Ladderlectin, from Percomorphaceae, posed a problem of mixed chemistry. The site combined a leucine-rich N-terminal helix with a surface where aromatic rings lay among acidic side chains and backbone polar groups. A binder had to cover the greasy parts without leaving the polar ones short of partners.

The target sequence, possibly one domain of the protein, was: MRALGVSLVLGSLLTLSRAAPLYPINNNNNNNNNNNNNGSLSRSSGLCEYERDRRPPAAGSFRPRCDAYGNFLPQQCWAPSGYCWCVNTLTGEDVPHSSRPMGGGAPSDCGDEFYCPDRWSLFGHHCFVFIDSRKTWTEAEGYCLFEDANLAAAHGPEENRFLQALTRGDSHEFPVSWIGGYDAIHMNNWMWTDGSRFDYENWAVDYEPRRAQSCLKMNYGYQKKWINSHCNGSLPFICAKMVDLHLA

The starting design, a 66-residue minibinder with three helices, was: MSAFERTRRLVLRYGERLAERYPDDPDFQAALRRAARLLEGIDDPVLFLGIFSDAMNQFRAKVRRR

This is the structural model for those sequences.
Amino acid sequence: MRALGVSLVLGSLLTLSRAAPLYPINNNNNNNNNNNNNGSLSRSSGLCEYERDRRPPAAGSFRPRCDAYGNFLPQQCWAPSGYCWCVNTLTGEDVPHSSRPMGGGAPSDCGDEFYCPDRWSLFGHHCFVFIDSRKTWTEAEGYCLFEDANLAAAHGPEENRFLQALTRGDSHEFPVSWIGGYDAIHMNNWMWTDGSRFDYENWAVDYEPRRAQSCLKMNYGYQKKWINSHCNGSLPFICAKMVDLHLA
Amino acid sequence: MSAFERTRRLVLRYGERLAERYPDDPDFQAALRRAARLLEGIDDPVLFLGIFSDAMNQFRAKVRRR
């Protein structure tokens, strides 16, 4: 009964939101983005096991540690070197500057104590899932909302490569996909639907802000970068949510 | 039905689901009131959903800190 009161207030207020829209004001944000997204080595489930098993078990050979799905564990250690480090769980690529001596008691912040729901993939403090079902941008964000998630954000080149690897199909294709960037509030002032700061950019060379092309898609063009797009197109998409730390 | 109307209905359904999940939650009620104010006069579906999503993320962040 109490929940119905809140829902009725929300419904009433949203029904009244039909006043004339305000015009967009300014945008001149043109941050150049020179991140070099080298091709992802990600494949379907099992890449870690493939890499592990093609290496000899002999002493002094490094063999990666794998999870139950055949992905890389976030933290890798190699006893002969005396070091542990973080990796991209889909590609096995090392995270730069993440090496730490074994037995120091302070593990690198790889997020290896975090867990994701079944079929979601861990990177940092977020769980991600690729939805190979074509939806418009608003439908895709809506789907993610019902999963307690948002369309994914990317905050660095390693995270961007992880997202790209996540979209990879069995035929090694990287389909153009929705992520959570939009500039509909102010043209050329990009925001993420998850409310995080838009602090990383991966724009294609032919990116140009345009009215009505307010949604961000990834894997565009030969270089598989970002471009703005009309939001009505139907694309597959990535949802992201923060890990549910220490909760059952 | 227009893209805006479809988006508005999706937002309402999600809001109702959260209201059932967080009954009598003052942070949720405040997030809803803030969203309703910011959404007044908005008839663009992308802008509408973006503003709503931001308000719900602020609420979800508060819940995670509990």

All structures and effects on binding described here were computed, from a model's assessment of the interface, and none was measured. Each mutant was built from and compared with the best design so far, called the baseline.

The first mutation was Glu40Ala, in the binder's loop after helix 2, where the glutamate grazed the target's Ser17. The mutant ranked level with the baseline and was not kept. The binder shifted, and the alanine found no lasting partner, suggesting that the glutamate's light contact had contributed little.

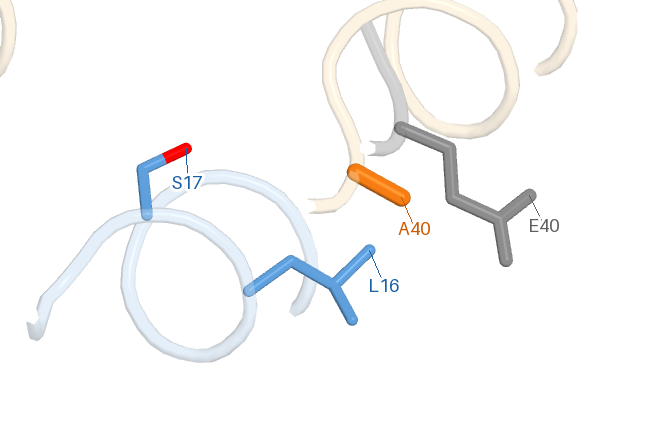
Glu40Ala near the target's Leu16 and Ser17, with the old side chain in gray, the new one in orange and target residues in blue. These views use one predicted model apiece and draw its polar contacts as dashes; the description keeps to bonds found in a majority of the models.

Gly15Ser changed a position in binder helix 1 that lightly touched the target's Leu10. This mutant was more likely to bind, by the model, and became the baseline. The serine brushed the target's Leu13, while binder Arg13 gained contact with target Phe146 and binder Asp24 lost contact with target Arg2. Serine is less flexible than glycine and may have steadied the helix, since its own slight contact hardly explained the gain.

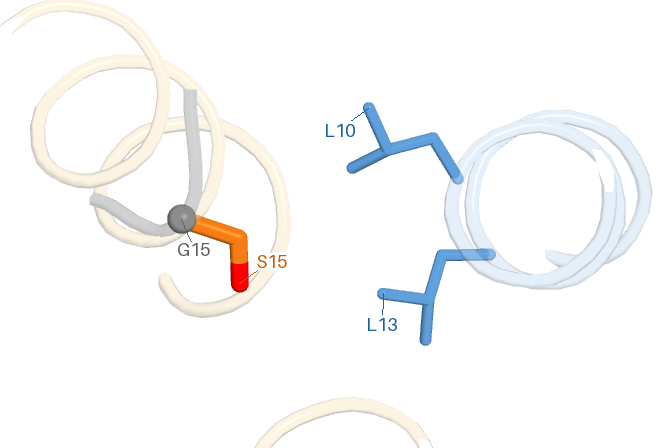
Gly15Ser with the target's Leu10 and Leu13.

Asp44Ile replaced a loop residue just before binder helix 3 that had no consistent contact with the target. The mutant scored far below the baseline and was discarded. The model could no longer place the binder with confidence. An aspartate in such a position often caps the following helix by accepting hydrogen bonds from its backbone, which isoleucine cannot do, so the damage may have been to the binder's own structure.

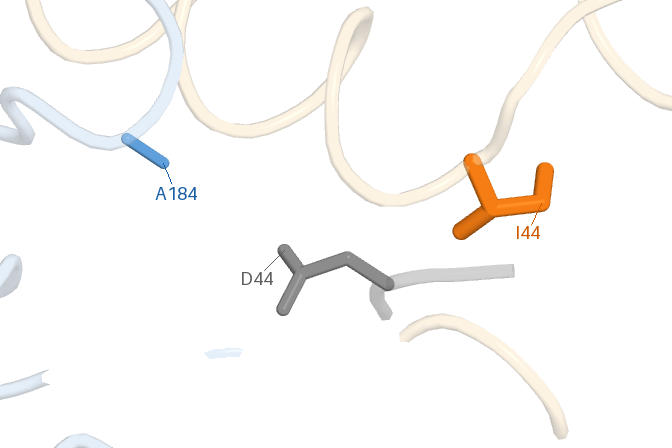
Asp44Ile near the target's Ala184, with the mutant superimposed on the baseline's pose.

Glu40Ala was then tried on the baseline carrying Ser15, in which the glutamate had no regular target partner. Again the ranking was essentially unchanged, and the mutation was left out. The alanine stayed clear of the target, although binder Asp24 regained its contact with target Arg2. Removing this charge alone appeared to matter little.

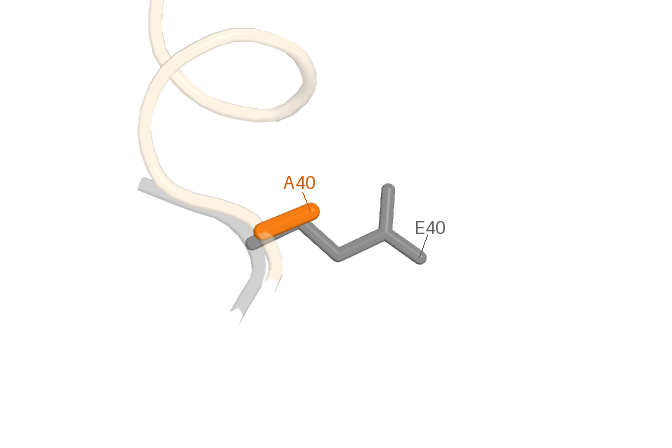
Glu40Ala, with no target residue near enough to be drawn.

In binder helix 3, Asp54Gln altered another residue without a steady hold on the target. The change was computed to be favorable and joined Ser15 in the baseline. The glutamine hydrogen-bonded to the target's Tyr182 and the backbone of its Trp192, and rested against its Thr193 and Gly195. The binder moved, and its Asn57 lost a hydrogen bond to the backbone of target Thr193. Longer than aspartate, uncharged and able to donate hydrogen bonds, glutamine probably suited a stretch of target that offered backbone partners and included the acidic Asp194.

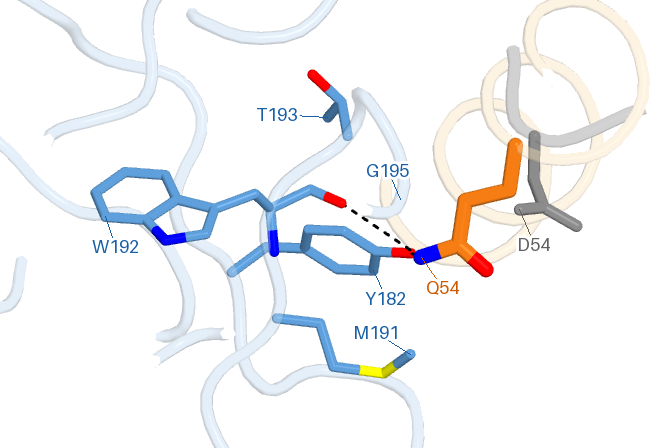
Asp54Gln with the target's Tyr182, Met191, Trp192, Thr193 and Gly195.

Tyr14Asn exchanged a ring in binder helix 1 that lay against the target's Leu145 and Phe146. The mutant was predicted to bind more weakly and was dropped. In a shifted pose, the asparagine hydrogen-bonded to the backbone of target Leu145, as did binder Arg17, which also formed a salt bridge with target Asp148. Binder Leu12 gained contact with target Leu10. These additions apparently could not replace the cover that a broad ring gave to the hydrophobic patch.

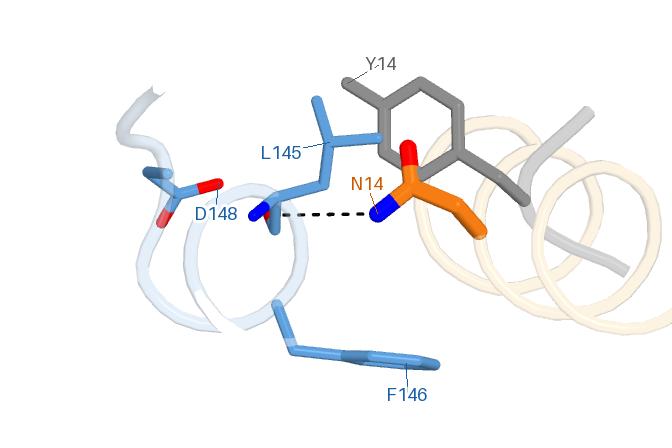
Tyr14Asn with the target's Leu145, Phe146 and Asp148.

Val46Leu enlarged a side chain near the start of binder helix 3, nestled among the target's Trp137, Tyr182, Ala184, Cys215 and Cys231. It ranked far lower, and the valine stayed. The leucine kept most of those neighbors but traded Tyr182 for Thr138, and the binder shifted. Its Phe52 lost contact with target Leu145, and its Gln54 let go of target Trp192 and Gly195, though its Asn57 recovered the bond to target Thr193. The pocket seemed sized for valine, with the longer side chain displacing the helix.

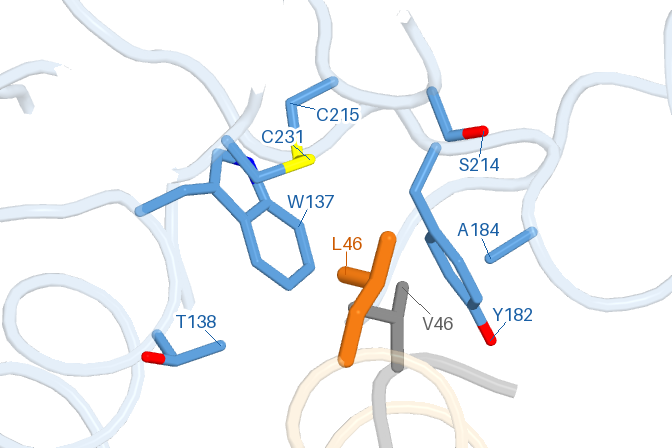
Val46Leu among the target's Trp137, Thr138, Tyr182, Ala184, Cys215 and Cys231.

Phe48Tyr added a hydroxyl to a ring in binder helix 3 that did not regularly meet the target. The model saw no real difference, so the baseline stood. The tyrosine also stayed off the target, and binder Gln54 lost contact with target Gly195. The hydroxyl presumably had nothing to engage across the interface.

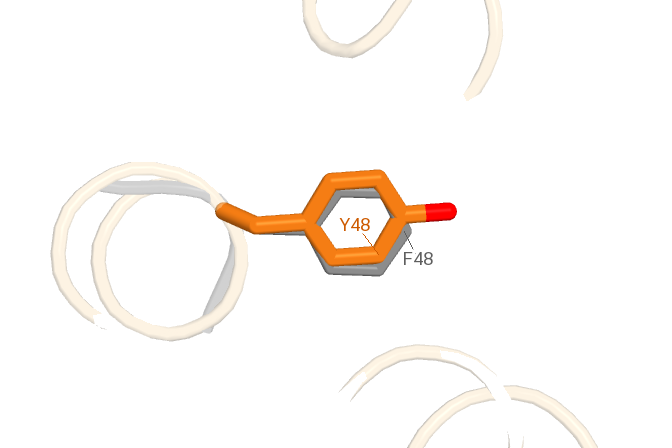
Phe48Tyr, with no target residue within drawing range.

One mutant paired Arg13Lys in binder helix 1 with Leu32Ile in helix 2. The arginine had been skimming the target's Phe146, and the leucine lay against the target's Val9 and Leu10. The pair scored about even with the baseline and was not adopted. As the binder shifted, the lysine settled against Phe146 and the isoleucine met target Val6. Both swaps preserved their chemical class, which may explain the tolerance, though their separate effects were unknown.

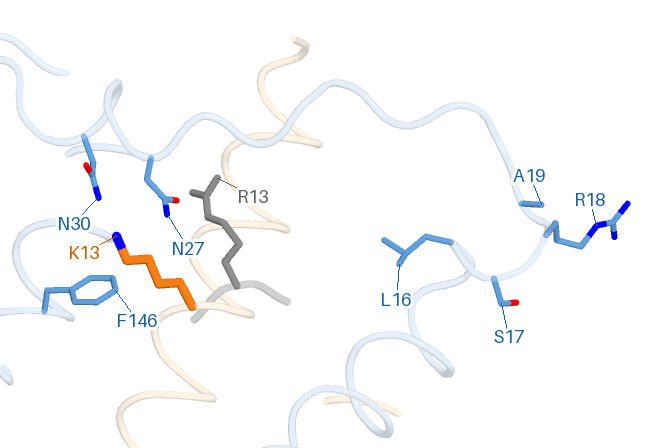
Arg13Lys with nearby target residues, including Leu16, Ser17, Arg18 and Phe146.

Pro45Ala, at the beginning of binder helix 3, replaced a proline in glancing contact with the target's Thr138. Predicted binding held steady, and the proline was retained. The alanine touched Thr138 just as lightly, so the ring itself seemed to add little.

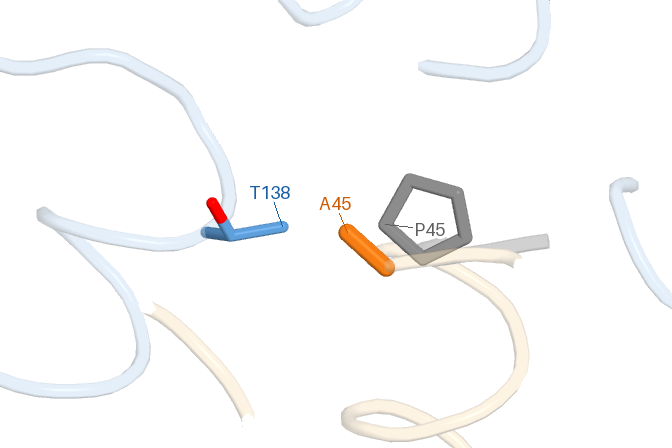
Pro45Ala beside the target's Thr138.

Leu10Gln put a polar group in binder helix 1, where the leucine had sat against the target's Gly142. This was computed to be neutral and was not carried forward. In an altered pose, the glutamine brushed the target's Thr138, Glu139, Gly142, Tyr143 and Phe146, and binder Arg6 formed a salt bridge with target Glu139. The new polar contacts may have offset the lost hydrophobic one.

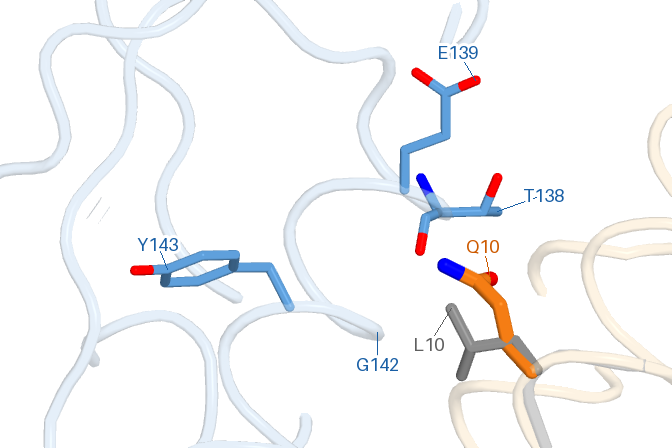
Leu10Gln near the target's Thr138, Glu139, Gly142 and Tyr143, with the baseline superimposed on the new pose.

Leu39Met and Glu40Ala were made together, where binder helix 2 gave way to the loop and neither residue had a stable target contact. The double mutant ranked higher, and both mutations entered the baseline. With the binder repositioned, the methionine grazed the target's Leu13 and the alanine lay against its Leu16. Binder Leu12 met target Leu10 and binder Tyr14 hydrogen-bonded to target Asp148, while binder Leu47 lost target Ala184. A flexible nonpolar side chain beside a small one plausibly fitted the target's leucine-rich helix. Glu40Ala alone had been neutral on earlier baselines, but Leu39Met was never tried alone, so the gain could be assigned only to the pair.

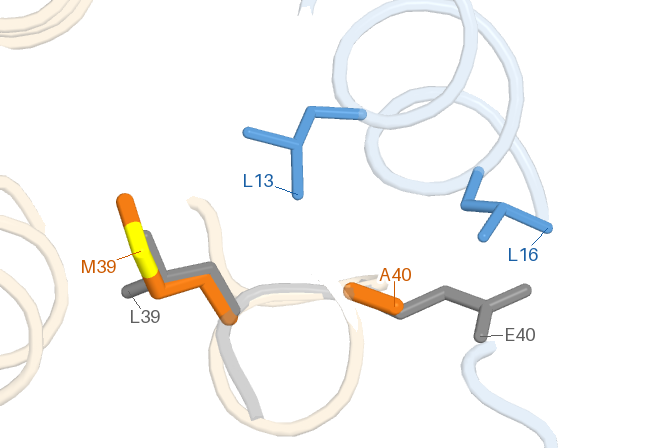
Leu39Met and Glu40Ala with the target's Leu13 and Leu16, with the earlier binder superimposed on the new pose.

Ser53Asn lengthened a side chain in binder helix 3 that hydrogen-bonded to the target's Glu141. The mutant was about as likely to bind, by the model, and was set aside. The asparagine kept that bond as the pose changed. Binder Arg6 and Arg17 gained salt bridges, while binder Tyr14, Phe52 and Gln54 each gave up an interaction. Either small hydrogen-bond donor appeared able to serve the glutamate.

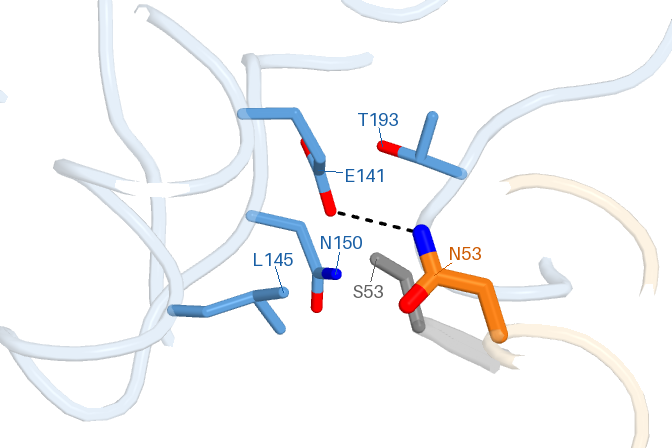
Ser53Asn with the target's Glu141, Leu145, Asn150 and Thr193.

Leu10Ser and Ser15Leu both fell in binder helix 1, where the leucine contacted the target's Gly142 and the serine lightly met the target's Val6 and Leu10. The combination was computed to be strongly unfavorable and was rejected. No reliable binding pose emerged. Because glutamine had been tolerated at binder position 10, polarity there was an unlikely explanation by itself. Serine may have been too short, or leucine too bulky at position 15, and this mutant could not separate the two.

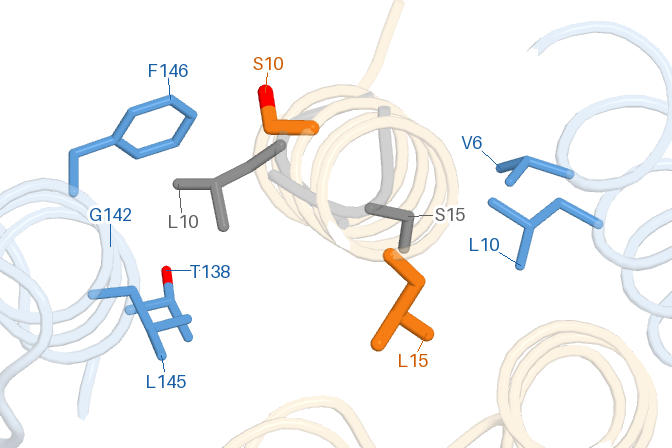
Leu10Ser and Ser15Leu, superimposed on the baseline's pose, with the target's Val6, Leu10, Gly142, Leu145 and Phe146.

Leu47Phe and Gln58Arg were combined in binder helix 3, where the leucine rested on the target's Ile185 and the glutamine had no steady partner. The mutant scored neither above nor below the baseline to any real degree, and neither mutation was kept. The phenylalanine reached both Ala184 and Ile185 of the target, while the arginine found no partner. Binder Arg6 gained a salt bridge with target Glu139, but binder Tyr14 and Arg60 lost their contacts with target Asp148, perhaps cancelling any benefit.

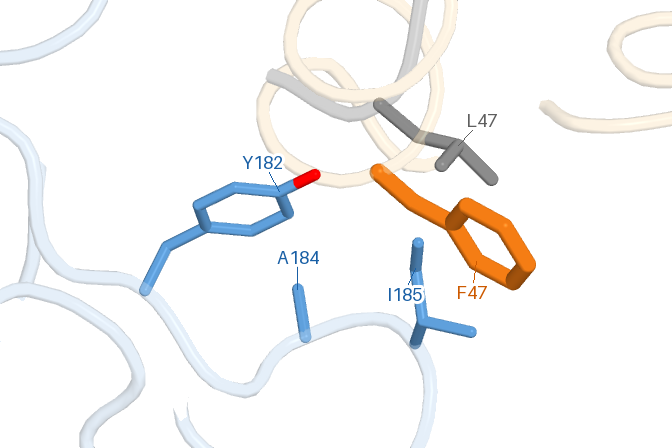
Leu47Phe with the target's Tyr182, Ala184 and Ile185.

The best design carried Gly15Ser, Leu39Met, Glu40Ala and Asp54Gln. It ranked far higher than the starting design, and its interface was predicted with confidence.

Its sequence was: MSAFERTRRLVLRYSERLAERYPDDPDFQAALRRAARLMAGIDDPVLFLGIFSQAMNQFRAKVRRR

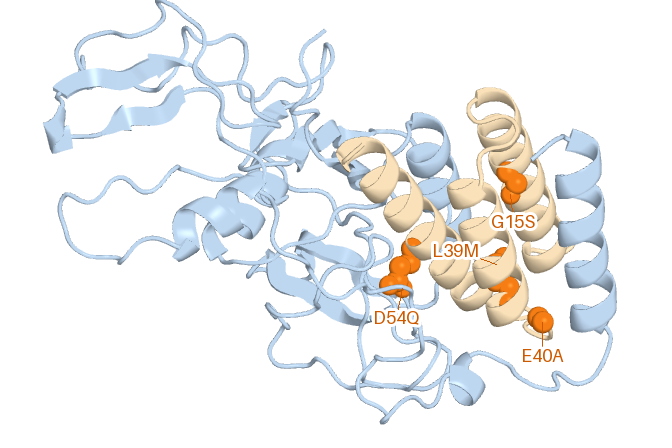
The final complex, with the target in pale blue, the binder in pale orange and the side chains that differ from the start as orange spheres.

The predictions favored a binder with a compact valine at position 46, in the pocket around the target's Trp137 and Tyr182, and an aromatic ring at position 14 over the target's Leu145 and Phe146. Along helix 3, they favored glutamine at 54 near the target's Thr193 and Gly195, and accepted serine or asparagine at 53 for its Glu141. Binder Asn57 met target Asp194, and binder Arg21 and Arg60 attended target Asp148 and Asn150, though these were never varied. Facing the target's N-terminal helix, the preference was for serine at 15 and the nonpolar pair Met39 and Ala40. The changes to avoid, by the model, were a longer side chain at 46, a small polar one at 14, isoleucine in place of Asp44, and serine at 10 combined with leucine at 15.